Biochemist: The target is the bacterial flagellar protein FlgN: MTAQNLPSFELEALHTLLEQEFEFLKKQDFKSFEELQHKKQDLLNLLVDEIGGKDPEITPEAIQELIKENQELSNRLIECQNLQKRNESLINQKLNTIQEALSSLGFQDMMKNKDTYEHLNKKSK

The starting binder is a nanobody: QVQLVESGGGLVQAGGSLRLSCAASGFDRSKRAMAWYRQAPGKEREWVAAINLVIDYKKYADSVKGRFTISRDNAKNTVYLQMNSLKPEDTAVYYCYVRQSRDYWGQGTQVTVSA

The two are predicted to dock like this:
Amino acid sequence: MTAQNLPSFELEALHTLLEQEFEFLKKQDFKSFEELQHKKQDLLNLLVDEIGGKDPEITPEAIQELIKENQELSNRLIECQNLQKRNESLINQKLNTIQEALSSLGFQDMMKNKDTYEHLNKKSK
Amino acid sequence: QVQLVESGGGLVQAGGSLRLSCAASGFDRSKRAMAWYRQAPGKEREWVAAINLVIDYKKYADSVKGRFTISRDNAKNTVYLQMNSLKPEDTAVYYCYVRQSRDYWGQGTQVTVSA
């Protein structure tokens, strides 16, 4: 691995993290899932630093051009984007299931407290 | 003021072991990747192993897989390269490397493996 391939190595690390994230979501291990979010942000920051290199004023457009010039980086980034979408779909599915269960349990009570339920959804953002 | 200092090199017979150390300062190591490179006489510098310190992700060159292990000790701010089953072709100067805003290299440590 040369210095030019460090961003590819970091994308491999991100790929590994996104697979771990998927496993924690399947097991409903939300504590471990949340801890991975901090590490994901650290990896993304590292990746941007390594692609942008010596240019402290680098723009997102310039980063995209650097990635397009390197097919290996482009392919790995696409894989990570697909994994992220997969994980987001699982999160949304589990959230929808929870909301449906709460609605079913609170149907008799929710006739009295519907506005409170909407507030909780907004605050959980 | 990133500083990288390698140590642990020496002379060893084929089949032996050495552990290299890279002491690092001047950056937040928990959020970086570090690597080992080596350069044999008359050859270009080649990559040996890398570690991502955020999630402990590790990768090795094919020529050293199963024989070398990269690891870290955060309390000592040190990355290690454990080299087992050494071969004469492992003879080289070994360099520690990190990229932050630019490339930083240690001064290197000599490993010599005699037949």

Structural biologist: All the structures and effects on binding discussed here are computed predictions, not laboratory measurements.

Biochemist: Numbering straight along each chain, the first change is Ser101Asn in the binder's CDR3, where the serine just grazes the target's Gly53 and Lys54. Is binding gained or reduced?

Structural biologist: Neither; predicted binding is about the same, so the starting design remains our baseline. Asparagine only brushes Gly53, and binder Tyr37 stops resting against target Met1. Position 101 seems too peripheral to matter much.

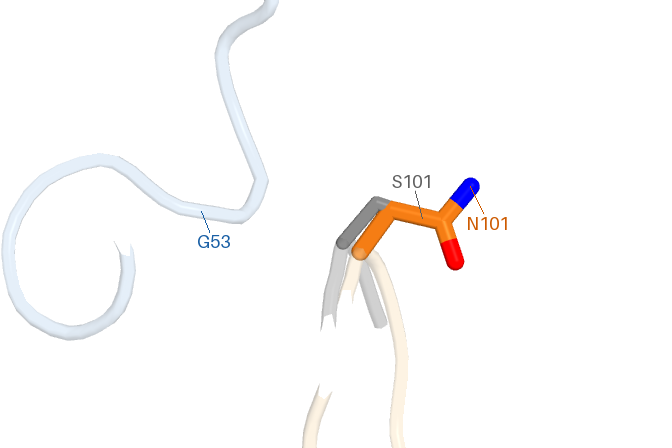
Ser101Asn beside target Gly53, with the old side chain gray, the new one orange and the target blue. In every panel, a dashed line is a polar contact in that particular model; only those that persist from model to model count as bonds in the text.

Biochemist: Tyr57 in CDR2 lies against the target's Phe9, Glu12 and Ala13 and hydrogen-bonds to Glu12. Might the Tyr57Gln variant bind more poorly?

Structural biologist: Yes, far poorer binding is expected. Glutamine keeps Ala13 and hydrogen-bonds to target Thr16, but gives up Phe9 and Glu12. A new polar contact apparently cannot replace a broad ring lying across this helix.

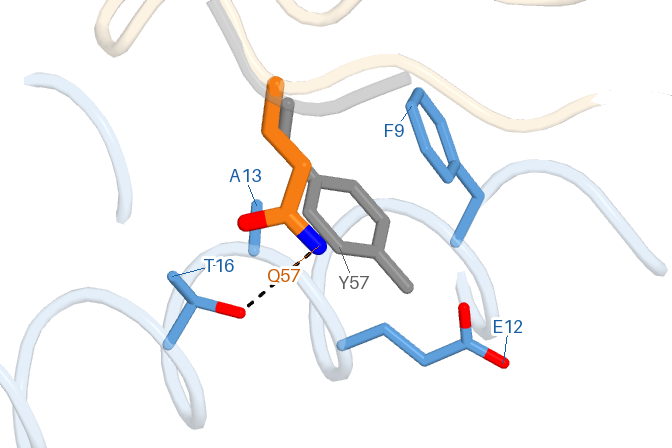
Tyr57Gln with target Phe9, Glu12, Ala13 and Thr16.

Biochemist: Arg99 in CDR3 touches target Leu6 and hydrogen-bonds to the backbone of Ala3 and Glu50. If we swap in Arg99Phe, does the binder hold on any differently?

Structural biologist: Yes, it is predicted to hold on better, and this variant becomes the baseline. The ring trades those contacts for packing against target Glu50 and Gly53. A flat face probably suits this spot, where helix gives way to loop, better than a flexible, charged chain.

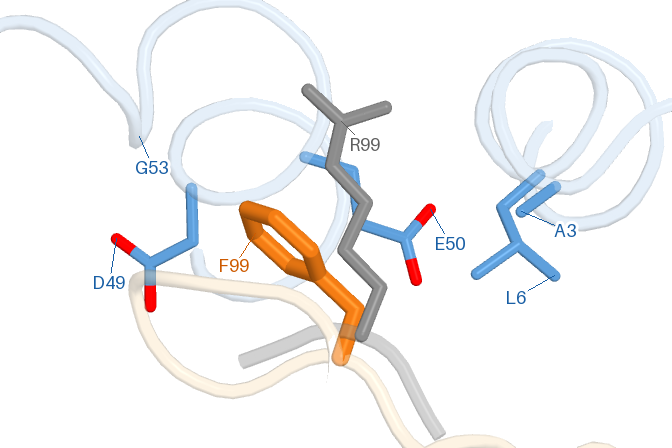
Arg99Phe with target Ala3, Leu6, Glu50 and Gly53.

Biochemist: Ala33 in CDR1 sits against target Phe9. In short, what is the expected effect of Ala33Gly?

Structural biologist: It is expected to diminish binding. Glycine loses Phe9 and only skims target Glu10 and Leu46, while binder Ile55 loses target Leu43. Removing the methyl group likely leaves a gap and may loosen the backbone.

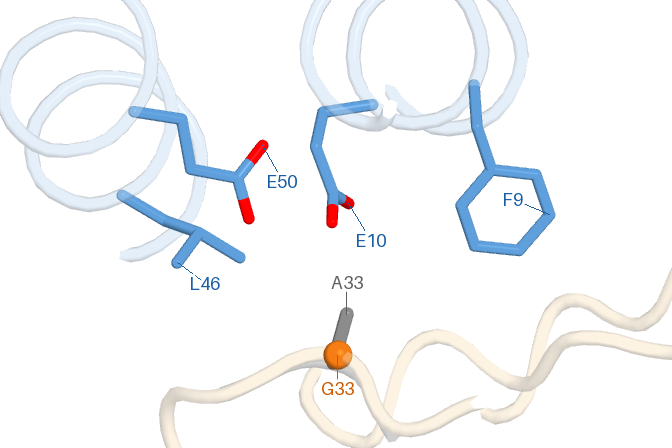
Ala33Gly with target Phe9, Glu10 and Leu46.

Biochemist: Asp103 in CDR3 has no consistent contact with the target. Is binding gained or reduced with Asp103Val?

Structural biologist: Reduced, according to the prediction. Valine makes no lasting contact either, and binder Ser101 even gains a backbone hydrogen bond with target Asp49. The contacts don't explain this loss.

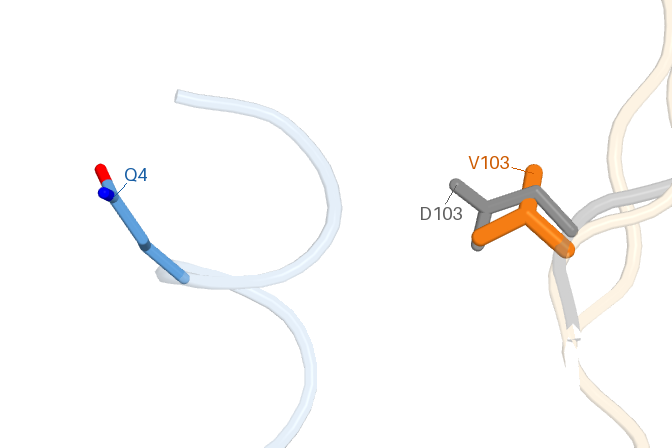
Asp103Val with target Gln4.

Biochemist: Arg32 in CDR1 leans on target Leu46 and forms a salt bridge with Asp49. Might Arg32His be expected to bind more poorly?

Structural biologist: Yes, much poorer binding is expected, and the variant cannot be placed on the target with confidence. I can only infer that histidine, shorter and mostly uncharged, fails to supply arginine's reach and charge.

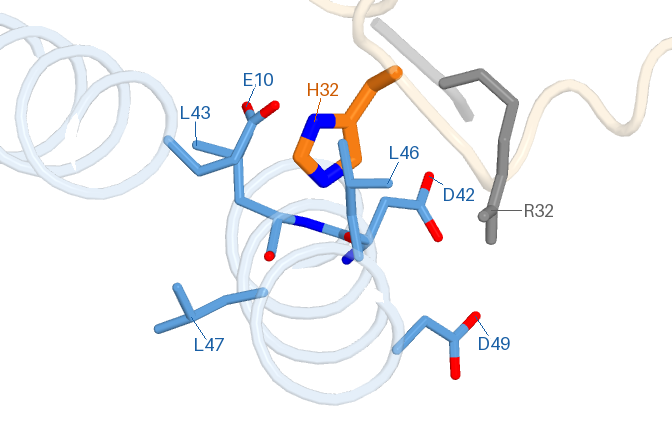
Arg32His laid onto the baseline's pose, with target Asp42, Leu43, Leu46 and Asp49.

Biochemist: Tyr97, at the start of CDR3, rests on target Leu6. With Tyr97Pro swapped in, does the binder hold on any differently?

Structural biologist: Yes, it is predicted to lose much of its hold, and no reliable bound arrangement emerges. Proline removes the aromatic ring and a backbone hydrogen-bond donor, so it may both forfeit Leu6 and distort the strand leading into the loop.

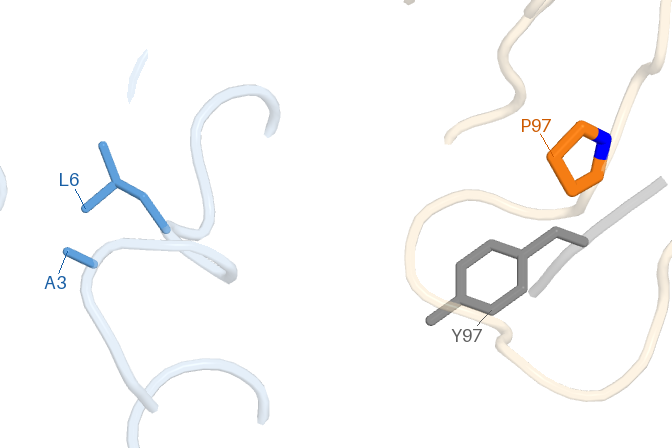
Tyr97Pro with target Ala3 and Leu6.

Biochemist: Asn52 in CDR2 touches target Phe9 and Ala13 and hydrogen-bonds to Glu10. Briefly, what should Asn52His do to binding?

Structural biologist: It is expected to diminish binding sharply. Histidine keeps those contacts and adds packing against target Glu10 and Leu43. However, binder Arg32 loses its salt bridge to Asp49, and binder Trp47 loses target Met1. The larger ring may shift the whole binder, gaining contacts locally at a cost elsewhere.

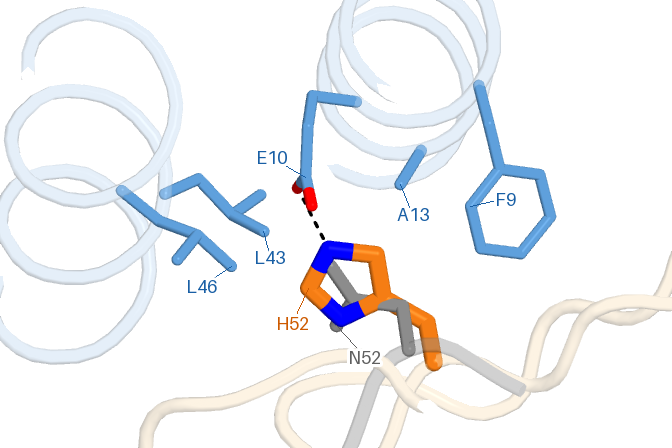
Asn52His with target Phe9, Glu10, Ala13 and Leu43.

Biochemist: Back to binder Ala33, with its methyl against target Phe9. Is binding gained or reduced with Ala33Ser?

Structural biologist: Gained, in the prediction, so Ala33Ser joins Arg99Phe in the baseline. Serine keeps Phe9 and adds a hydrogen bond to target Glu10, which probably explains the benefit: the carboxylate gets a partner with little added bulk. Binder Ile55 loses Leu43 here too, so that loss alone is unlikely to explain the glycine result.

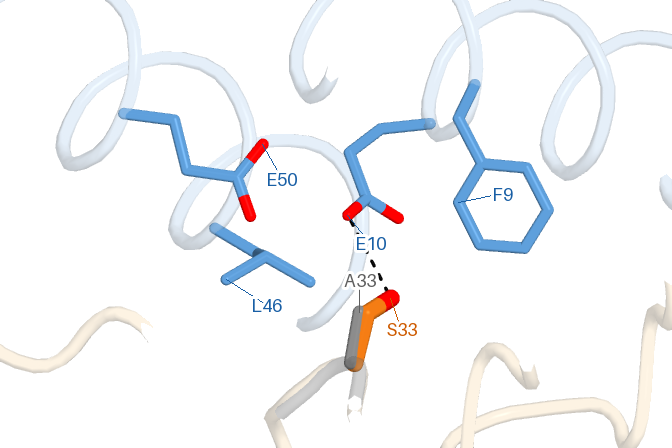
Ala33Ser with target Phe9, Glu10 and Leu46.

Biochemist: In this baseline, binder Phe99 lies against target Asp49, Glu50 and Gly53. Might Phe99Met bind more poorly?

Structural biologist: Yes, poorer binding is expected. Methionine settles against target Leu6 and Phe9 instead. Binder Gln100 gains a backbone hydrogen bond with Glu50, but binder Arg32 comes off target Leu46. Being hydrophobic seems insufficient here; covering the end of the helix probably takes a ring.

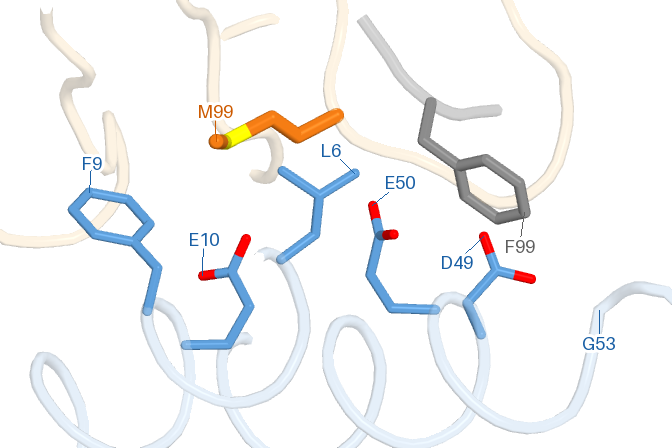
Phe99Met with target Leu6, Phe9, Asp49, Glu50 and Gly53.

Biochemist: Val54 in CDR2 nestles against target Lys39, Asp42 and Leu43. If we swap in Val54Ile, does the binder hold on any differently?

Structural biologist: Not really; the modelled hold is much as before, and valine stays. Isoleucine keeps those neighbours and reaches target Leu46, while binder Lys31 gains a salt bridge to Asp42. There seems to be room for an extra carbon, but no clear reward.

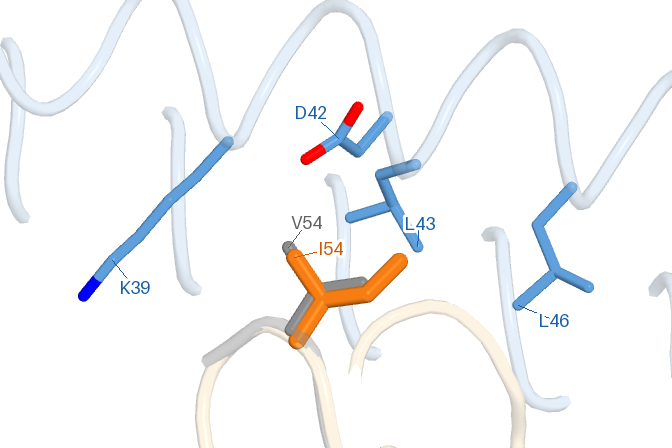
Val54Ile with target Lys39, Asp42, Leu43 and Leu46.

Biochemist: Returning to binder Phe99, on target Asp49, Glu50 and Gly53, what is the short answer for Phe99Trp?

Structural biologist: It is expected to have essentially no effect, so phenylalanine stays. Tryptophan keeps Glu50 and Gly53 and exchanges Asp49 for target Leu6. That supports the idea that an aromatic face over Glu50 and Gly53 is what counts.

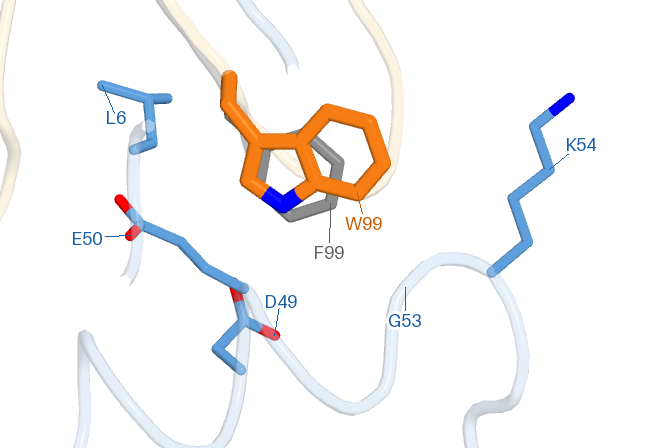
Phe99Trp with target Leu6, Asp49, Glu50 and Gly53.

Biochemist: Binder Ser33 touches target Phe9 and hydrogen-bonds to Glu10. Is binding gained or reduced with Ser33Phe?

Structural biologist: Predicted binding is reduced. The ring contacts target Met1, Leu6 and Phe9, binder Phe99 picks up Leu6, and binder Ser101 gains hydrogen bonding to target Asp49. Yet the bond to Glu10 is gone, and the additions apparently fail to make up for putting a bulky, nonpolar group beside that carboxylate.

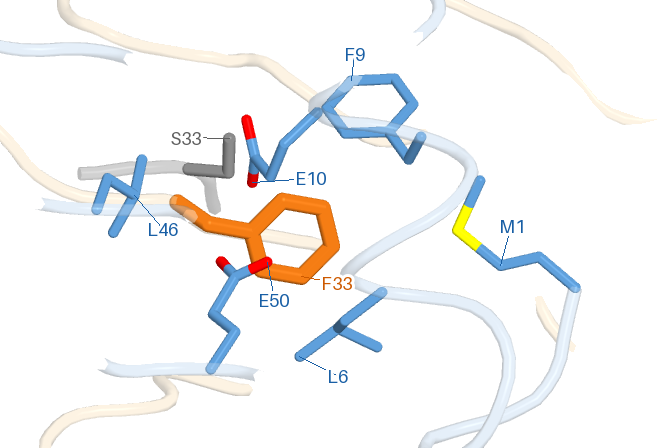
Ser33Phe with target Met1, Leu6, Phe9 and Glu10.

Biochemist: Binder Tyr97 still rests on target Leu6. Might the Tyr97Phe variant bind more poorly?

Structural biologist: No; binding is expected to be similar, and the baseline keeps tyrosine. Phenylalanine meets Leu6 too, so the hydroxyl looks dispensable. Proline's penalty more likely comes from the missing aromatic ring, the altered backbone or both.

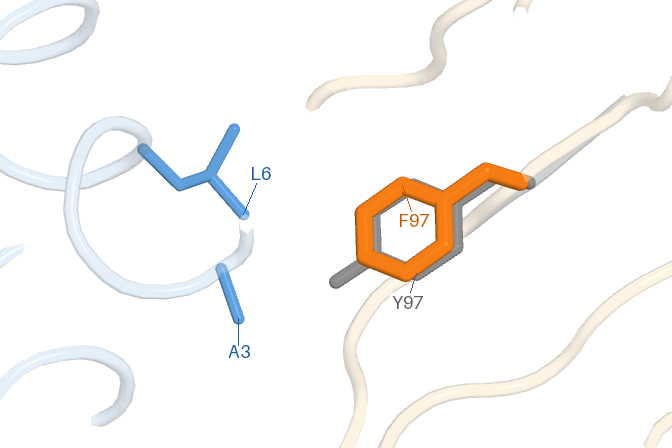
Tyr97Phe with target Ala3 and Leu6.

Biochemist: Binder Ser101 makes only glancing contact with target Gly53 and Lys54. Does swapping in Ser101Asp alter the hold?

Structural biologist: Not really; it is predicted to be about the same, so serine stays. Aspartate skims the same residues without forming a salt bridge to Lys54. Binder Tyr37 gains a hydrogen bond to the backbone of target Ala3, which binder Tyr97 now touches too, but with no evident benefit.

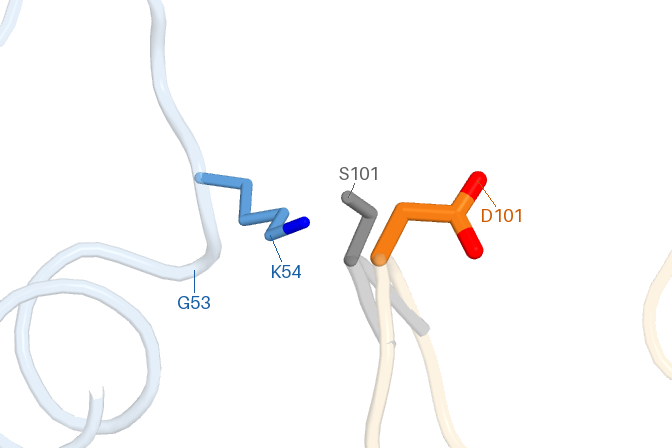
Ser101Asp with target Gly53 and Lys54.

Biochemist: Binder Val54 sits among target Lys39, Asp42 and Leu43. What is the expected effect of Val54Trp?

Structural biologist: It is expected to diminish binding greatly. Tryptophan touches Lys39 and hydrogen-bonds to Asp42, but loses Leu43. Binder Lys31 gains a salt bridge to Asp42 and binder Ile55 regains Leu43, yet Ile55 loses target Thr16 and binder Asn52 loses target Ala13. The large ring probably pushes CDR2 out of its fit against the helices.

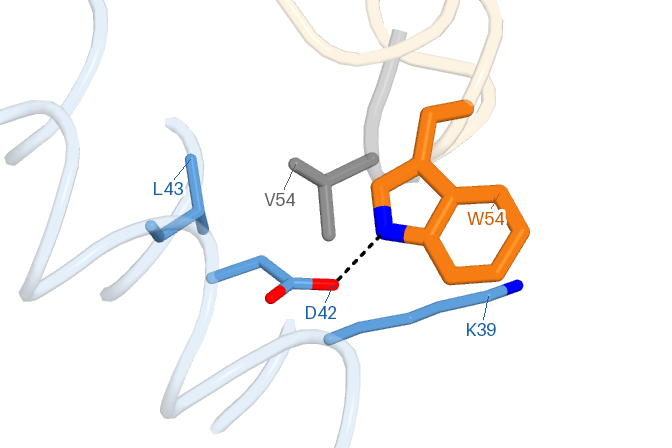
Val54Trp with target Lys39, Asp42 and Leu43.

Biochemist: Ile55 in CDR2 tucks against target Ala13, Thr16, Leu17 and Lys39. Is binding gained or reduced with Ile55His?

Structural biologist: Greatly reduced, by prediction, with no trustworthy placement from which to read new contacts. Isoleucine occupies a largely nonpolar patch between helices, which likely suits a branched aliphatic chain much better than a polar ring.

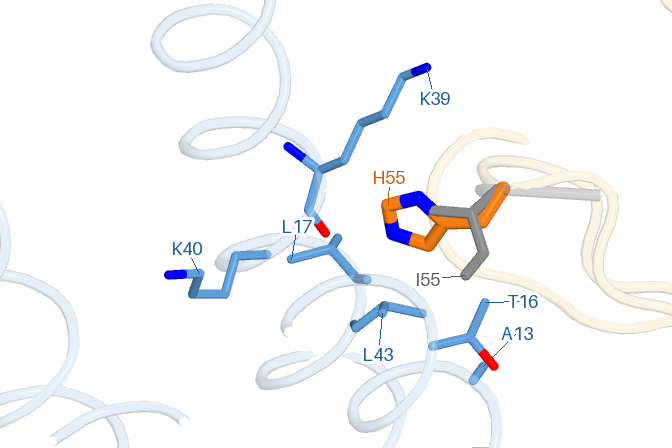
Ile55His laid onto the baseline's pose, with target Ala13, Thr16, Leu17 and Lys39.

Biochemist: Binder Arg32 lies along target Leu46 and pairs with Asp49. Might Arg32Tyr be expected to bind more poorly?

Structural biologist: Yes, far poorer binding is expected. Tyrosine finds no stable contact with the target. As with histidine, a ring seems a poor substitute for a long chain that crosses Leu46 and brings a positive charge to Asp49.

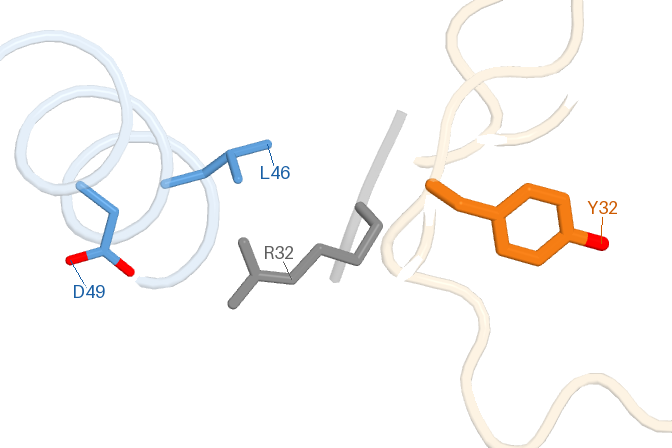
Arg32Tyr with target Leu46 and Asp49.

Biochemist: Which design comes out best overall?

Structural biologist: The one carrying Ala33Ser + Arg99Phe. It is predicted to bind far better than the starting nanobody, and its interface is modelled with confidence. Its sequence is: QVQLVESGGGLVQAGGSLRLSCAASGFDRSKRSMAWYRQAPGKEREWVAAINLVIDYKKYADSVKGRFTISRDNAKNTVYLQMNSLKPEDTAVYYCYVFQSRDYWGQGTQVTVSA

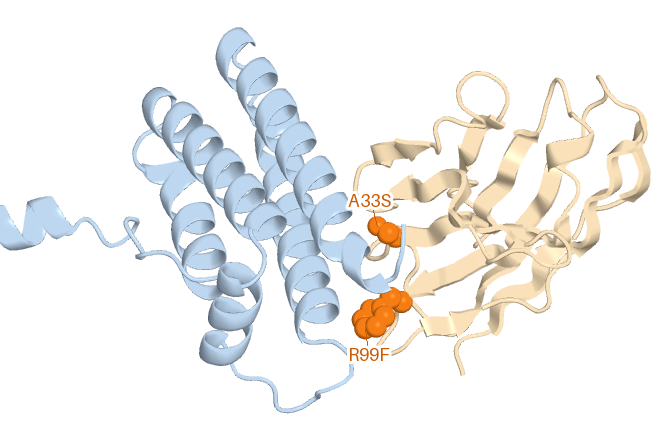
The whole final complex, with the target pale blue, the binder pale orange and the side chains from Ala33Ser + Arg99Phe as orange spheres.

Biochemist: So what does this target want from a binder?

Structural biologist: The predictions favor close packing on its helices, with polar partners for the neighbouring acidic residues. Target Phe9 is central, surrounded by binder Ser33, Ala50, Asn52, Tyr57 and Lys59. Of those, Ser33 and Asn52 hydrogen-bond to target Glu10, while Tyr57 and Lys59 engage Glu12. The favored choices are a small hydrogen-bond donor at 33, compact asparagine at 52 and tyrosine at 57.

Elsewhere on the binder, they favor arginine at 32 for target Leu46 and Asp49, valine or isoleucine at 54, and isoleucine at 55 between the helices. In CDR3 they favor aromatic rings: tyrosine or phenylalanine at 97 on target Leu6, and phenylalanine or tryptophan at 99 over Glu50 and Gly53. Framework Tyr37 and Trp47 cover target Met1, though no variant tests them directly. Binder position 101 tolerates serine, asparagine or aspartate, whereas Asp103 is preferred to valine despite lacking a steady contact.

The predictions argue against histidine or tyrosine at 32, glycine or phenylalanine at 33, histidine at 52 or 55, tryptophan at 54, glutamine at 57, proline at 97 and flexible methionine or arginine at 99. Above all, they favor side chains that fit the available space and preserve the surrounding interactions over those that simply touch more of the target.